Designing a minibinder for Kytococcus NIF3

A surface that mixes hydrocarbon with charge poses a chemical problem: a binder must cover the oily parts without stripping water from charged groups and leaving them unpaired. The site considered here, on the NGG1p interacting factor NIF3 from Kytococcus, has this mixed character.

The target sequence is: MTTHQSSRIDTLVFTVPRDDADAVLAALFAAGAGRIGDYTECAFTVDGVGQFRPVGDADPTIGTVGEIERVEERRCEVPFTAAEKEAILAALVAAHPYEEPSFFVIANAA

The starting minibinder, 63 residues long, is: MEYVRIKVPLLNGYGYVSIAKEDVSKIEKIIKVNNDESLIQYRDEDGKKKVVLVKKGEEYVLR

Computed backbone of the complex, before any changes:
Amino acid sequence: MTTHQSSRIDTLVFTVPRDDADAVLAALFAAGAGRIGDYTECAFTVDGVGQFRPVGDADPTIGTVGEIERVEERRCEVPFTAAEKEAILAALVAAHPYEEPSFFVIANAA
Amino acid sequence: MEYVRIKVPLLNGYGYVSIAKEDVSKIEKIIKVNNDESLIQYRDEDGKKKVVLVKKGEEYVLR
């Protein structure tokens, strides 16, 4: 029996420094993300600038407590089969340069 | 070998992992994913990164 949830395509959305984007995308594709029908390596990307200000008890590897840091980043949106969520998120975390990557998943209601 | 049970925070509640007491330092990070799920990254016996998706109310053993 094939259910809609077993074949549902969801979207992983994350940001990453621009110099690291291709490597992270490649790791996600190798784990099986980016496949829609007969197309592989599917993704949408947008270049932008991420920012943050470390505060309080932050112990930043990059930046100074109290100062805004701005980083050239790429926002990546990558489709994946919903049943594979654990494997795809594991690949993201393993390949992403940050210890705590910024990401979320959009569950497809269609 | 003595195992300890660790509460893993979620946005809305807890999951649980058990790990050998001597291996607690091998847990590298816990990342909240949504209300009911977190990821745990840890190193196995061979030094390889492993990631487990921990769900609300469930128990996992990390090796």

All structures and binding outcomes here come from computation, and none is measured. Each mutant is made from and compared with the parent, meaning the best design so far. The first parent is the starting design, which cannot be placed reliably on the target.

What binding outcome is expected from E37→W, in the binder's fourth strand? Binding is probably diminished, so the change is dropped. A negatively charged side chain gives way to a bulky aromatic one, but neither design has a dependable placement, so contacts cannot explain the loss.

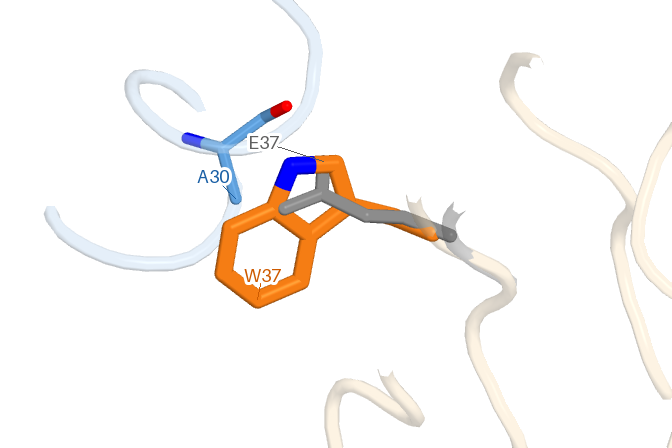
E37→W near target A30, with the parent laid onto the mutant's pose, the old side chain gray, the new one orange and the target residue blue. These views use one predicted model apiece and draw its polar contacts as dashes; only those that persist from model to model count as bonds in the text.

Does E37→K give the target a stronger partner than the parent? No, the prediction is a weaker one. Lysine reverses the charge, and the complex remains uncertain. Two unlike replacements both faring worse suggests that the glutamate contributes something.

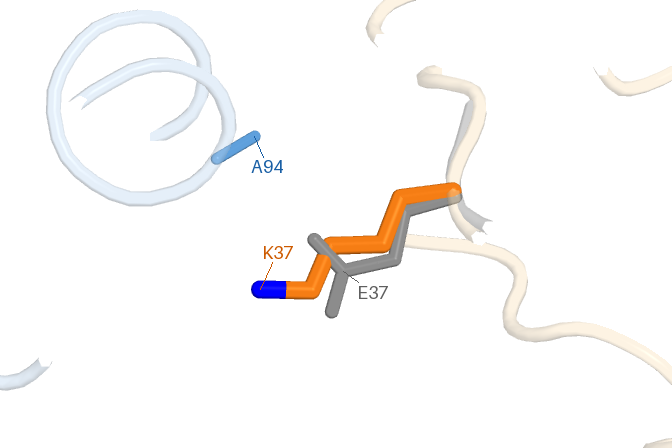
E37→K near target A94, with the parent laid onto the mutant's pose.

What does K29→N, in the binder's third strand, do to binding? It leaves predicted binding about the same, and the parent stays. The short, neutral asparagine only grazes E99 and E100 in a target loop, and it has no positive charge to offer these acids.

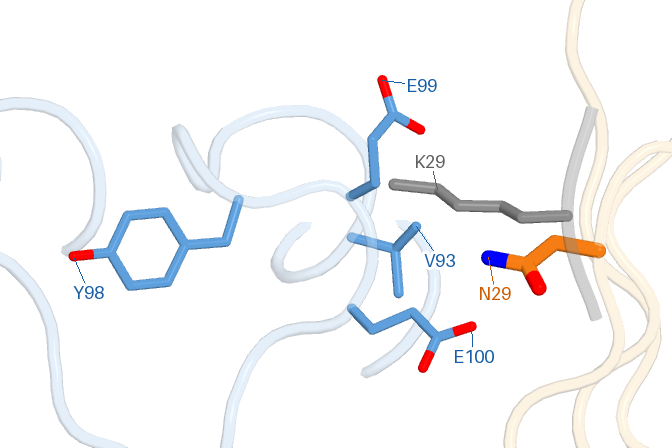
K29→N with target V93, Y98, E99 and E100.

What should we expect from L39→N, in the binder's fourth strand? Binding is probably reduced. Asparagine is shaped roughly like leucine but is polar, so the loss of hydrophobic surface may matter, though there is no trustworthy complex in which to check.

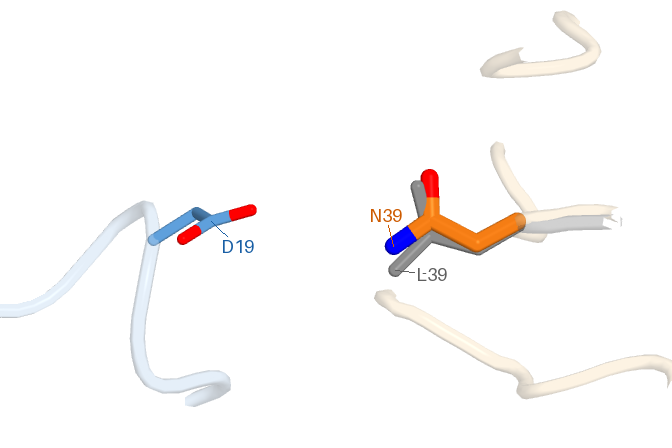
L39→N near target D19, with the parent laid onto the mutant's pose.

Do K29→E, N34→L and L53→K together make a stronger partner? No, they are predicted to make a weaker one. The binder has a charge reversed in its third strand, gains a hydrophobic loop residue and trades a fifth-strand leucine for a charge. Its placement stays unresolved, and the blame cannot be divided.

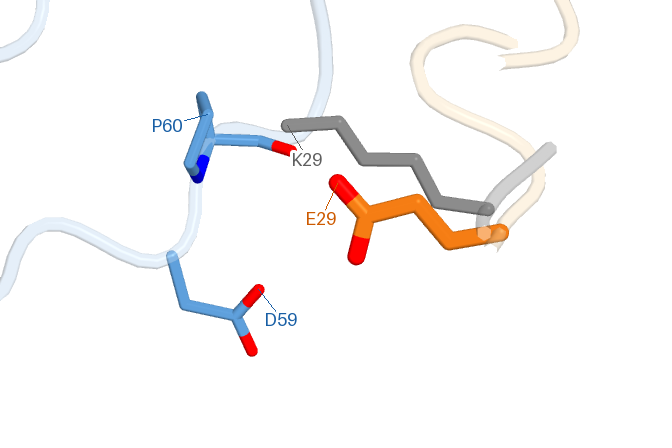
K29→E near target D59 and P60, with the parent laid onto the mutant's pose.

How does L53→K alone affect binding? It impairs predicted binding, so it may account for part of the previous loss. This position seems to prefer leucine to a long, charged side chain, although no reliable contacts show why.

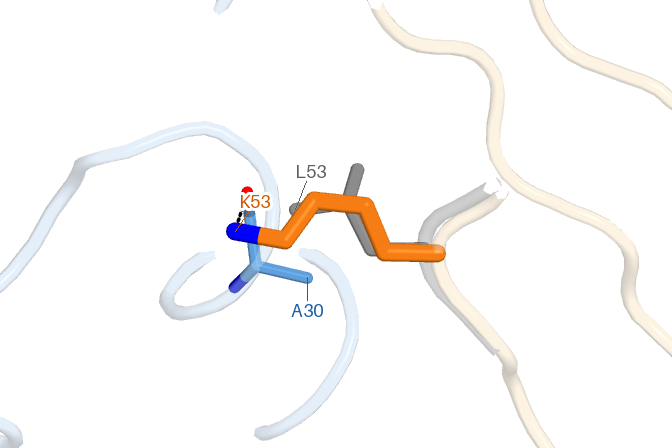
L53→K near target A30, with the parent laid onto the mutant's pose.

What is the likely outcome of L39→V? Binding probably falls, again without a settled placement. Valine is still hydrophobic, but it is shorter and branches nearer the backbone. Taken with asparagine, it suggests that binder position 39 needs reach as well as oiliness.

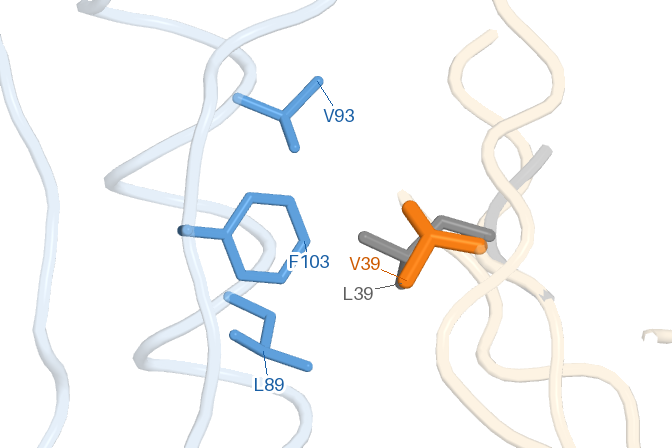
L39→V with target L89, V93 and F103.

Is the binder a stronger partner with Q41→F, in its fourth strand? No, it is computed to be about equivalent, and the starting design remains the parent. The ring that replaces the polar amide rests against A90 and V93 on a target helix. The chemistry is compatible, but reaching this patch from position 41 is apparently not enough.

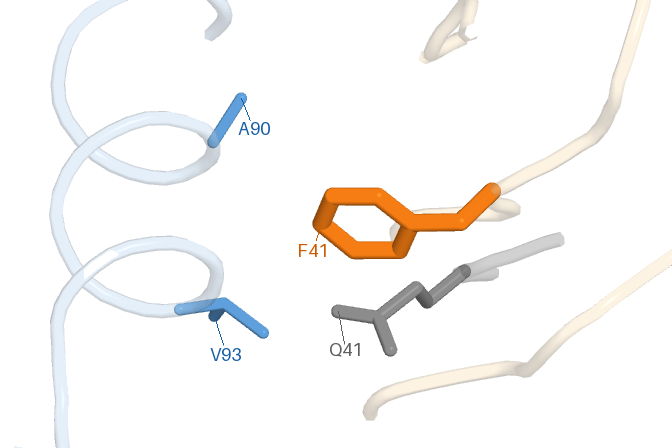
Q41→F with target A90 and V93.

What does V51→F, in the binder's fifth strand, do to binding? It greatly enhances predicted binding, and this mutant becomes the parent. Where the valine design had no clear placement, F51 lies across target A90, V93 and A94. Alanines leave a helix surface low and nonpolar, which plausibly suits a broad ring reaching beyond valine's range.

In this model, binder V33, L39 and L53 also meet the helix, while binder E37 forms a salt bridge with target K85. In hindsight, these contacts may explain the earlier losses at positions 37, 39 and 53.

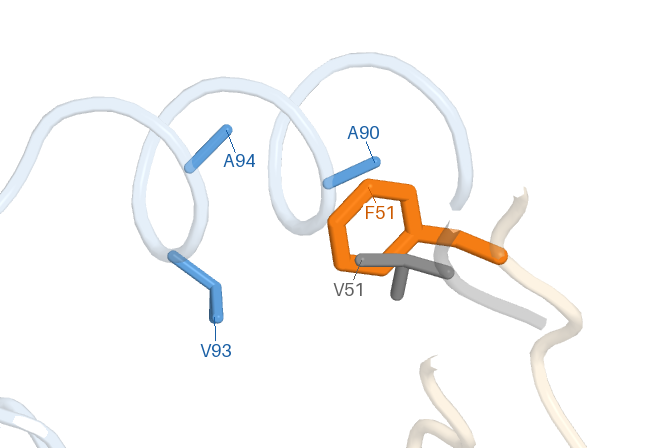
V51→F with target A90, V93 and A94.

What outcome is expected from F51→I? Binding is probably diminished, so phenylalanine stays. Isoleucine still meets target A90 and V93 but misses A94, and binder L39 loses its contact with target V93. Since both valine and isoleucine fall short, the ring's size or flatness seems to matter, perhaps by helping to seat neighbouring side chains.

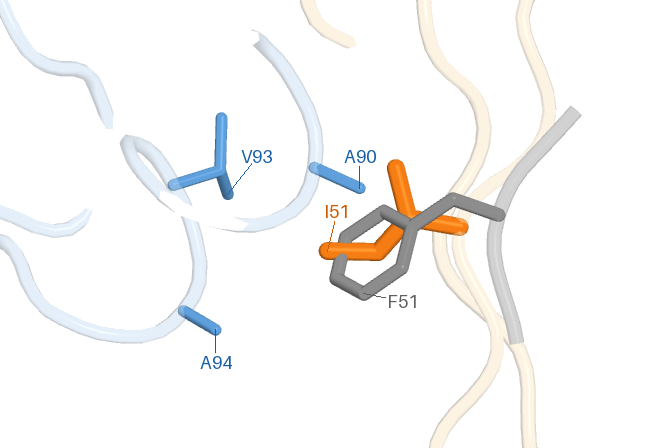
F51→I with target A90, V93 and A94.

Does L39→V make a stronger partner now that F51 is present? No, the prediction is a far weaker one. The parent's leucine lies against target L89 and V93, whereas the mutant can no longer be placed with confidence. Valine is probably too short to span those two hydrophobic side chains.

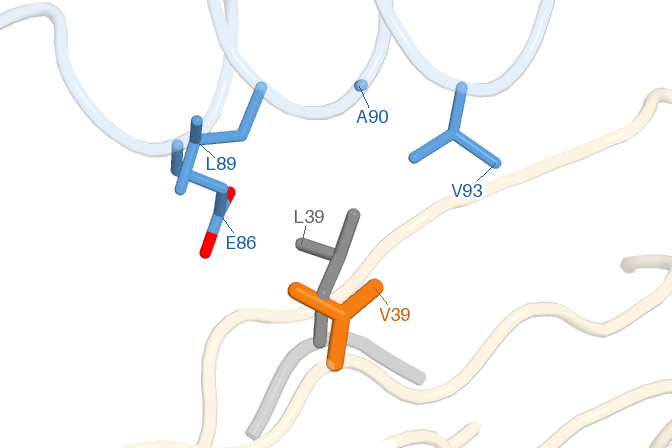
L39→V laid onto the parent's pose, with target E86, L89, A90 and V93.

How does V33→L, in a binder loop, affect binding? It severely impairs predicted binding and is discarded. Valine nestles against target L89 and F103, but with leucine the complex becomes uncertain. Both are hydrophobic, so shape is the likely cause: this spot may have no room for a longer side chain.

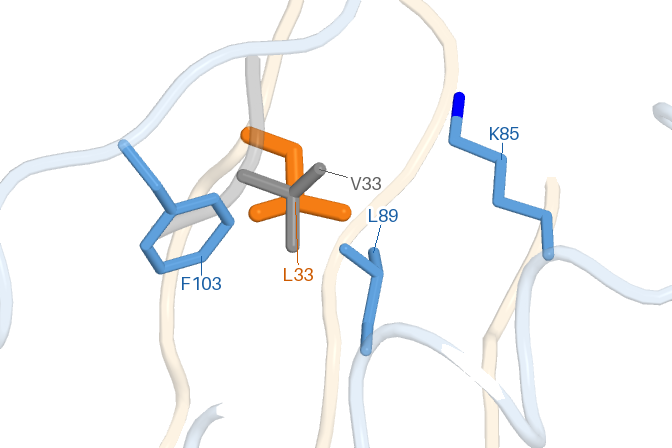
V33→L with target K85, L89 and F103.

What should we expect from combining E37→L, L39→Y and V52→L? Binding is probably much diminished. In the parent, E37 pairs with target K85, L39 covers target L89 and V93, and V52 only brushes target E86. The mutant has no dependable placement. Removing the charge or crowding the helix with tyrosine could each be costly, but no single change is isolated.

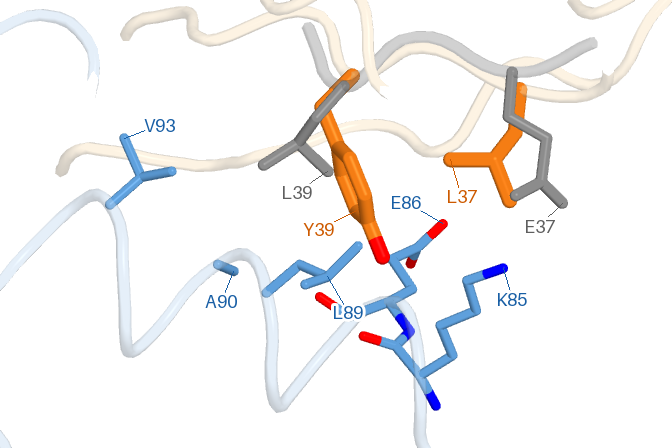
L39→Y and E37→L laid onto the parent's pose, with target K85, E86, L89, A90 and V93.

Does L53→V give the target a stronger partner? No, it is modelled as much weaker. The parent's leucine lies along target K85 and E86 and makes a backbone hydrogen bond to E86, while the valine mutant finds no reliable arrangement. Charged residues have hydrocarbon stems, and leucine may cover these better than either the shorter valine or the charged lysine tried earlier.

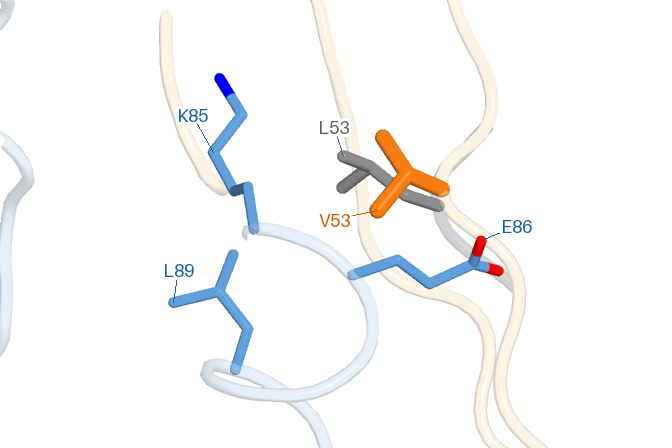
L53→V with target K85, E86 and L89.

What does I31→W, in the binder's third strand, do to binding? It enhances predicted binding and joins F51 in a new parent. Isoleucine touches target V93 and F103. Tryptophan keeps V93, gives up F103 and forms a hydrogen bond to the backbone of target E99. Its indole offers both a nonpolar face and an NH donor, which may suit the border between hydrophobic patch and polar loop. Binder F51 loses touch with target A94, so that contact appears dispensable.

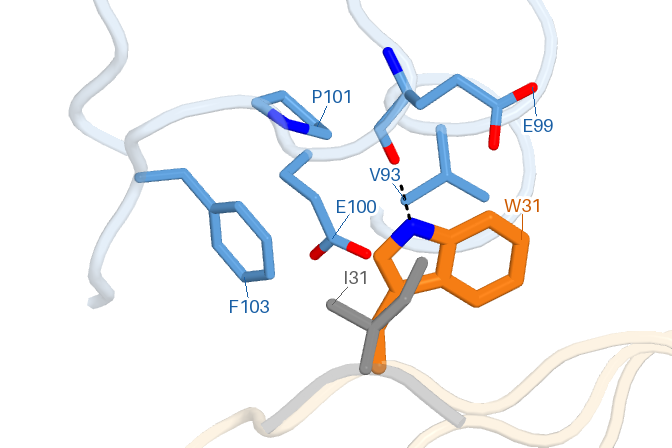
I31→W with target V93, E99, E100, P101 and F103.

What is the likely outcome of L11→K, K32→P and Q41→K together? Binding is probably improved, and all three pass into the new parent. In a binder loop, L11 has no lasting target contact, whereas K11 hydrogen-bonds to the backbone of target F103. Binder position 32 only skims F103 as either lysine or proline, and position 41 makes no consistent contact before or after. The new hydrogen bond is a plausible cause, but proline's stiffness or the altered charges could also contribute, and none is tested alone.

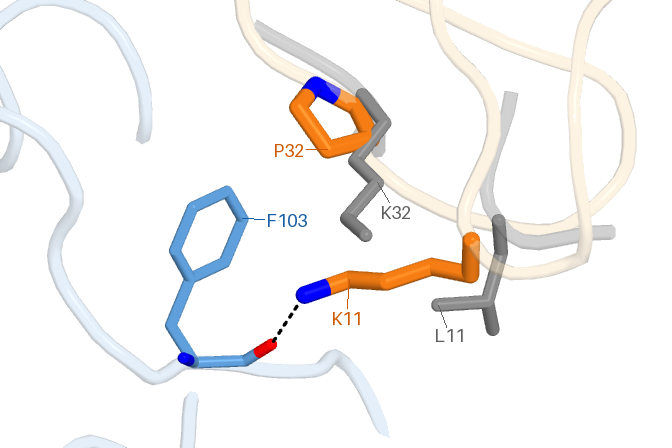
L11→K and K32→P with target F103.

Do K29→N, E37→Q and L39→V together make a stronger partner? No, a far weaker one is expected, and the parent stands. Its K29 forms salt bridges with target E99 and E100, its E37 pairs with target K85, and its L39 rests on target L89 and V93. The mutant neutralizes both charges, shortens the leucine and loses its defined placement. Because L39→V is damaging alone in earlier parents, the worth of the salt bridges cannot be read from this result.

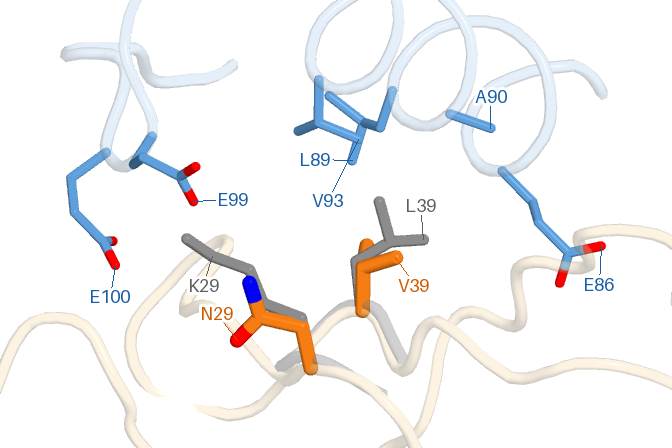
L39→V and K29→N laid onto the parent's pose, with target E86, L89, A90, V93, E99 and E100.

The best design overall carries L11→K, I31→W, K32→P, Q41→K and V51→F. It has a confidently modelled interface and is predicted to bind far better than the start.

Its sequence is: MEYVRIKVPLKNGYGYVSIAKEDVSKIEKIWPVNNDESLIKYRDEDGKKKFVLVKKGEEYVLR

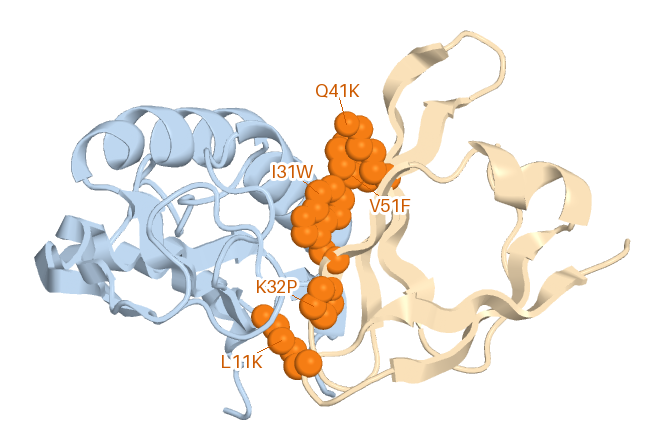
The whole final complex, with the target pale blue, the binder pale orange and the side chains that differ from the start as orange spheres.

The predictions favor a binder that covers the target helix from K85 to V93, and nearby F103, with closely fitted hydrophobic side chains. On the binder, that means phenylalanine at 51 over target A90 and V93, leucine at 39 over L89 and V93, compact valine at 33 against L89 and F103, and leucine at 53 along K85 and E86.

Around this core, they favor tryptophan at 31, which combines packing with a hydrogen bond, and glutamate at 37 opposite target K85. Binder K29 beside the acidic loop and K11 at the target's F103 backbone complete the modelled interface, though their separate value is less certain. The predictions argue against replacing the acid at 37, lengthening 33, shrinking 51, or making 39 or 53 shorter or polar. At this site, even a swap between similar hydrophobic residues can carry a large predicted cost.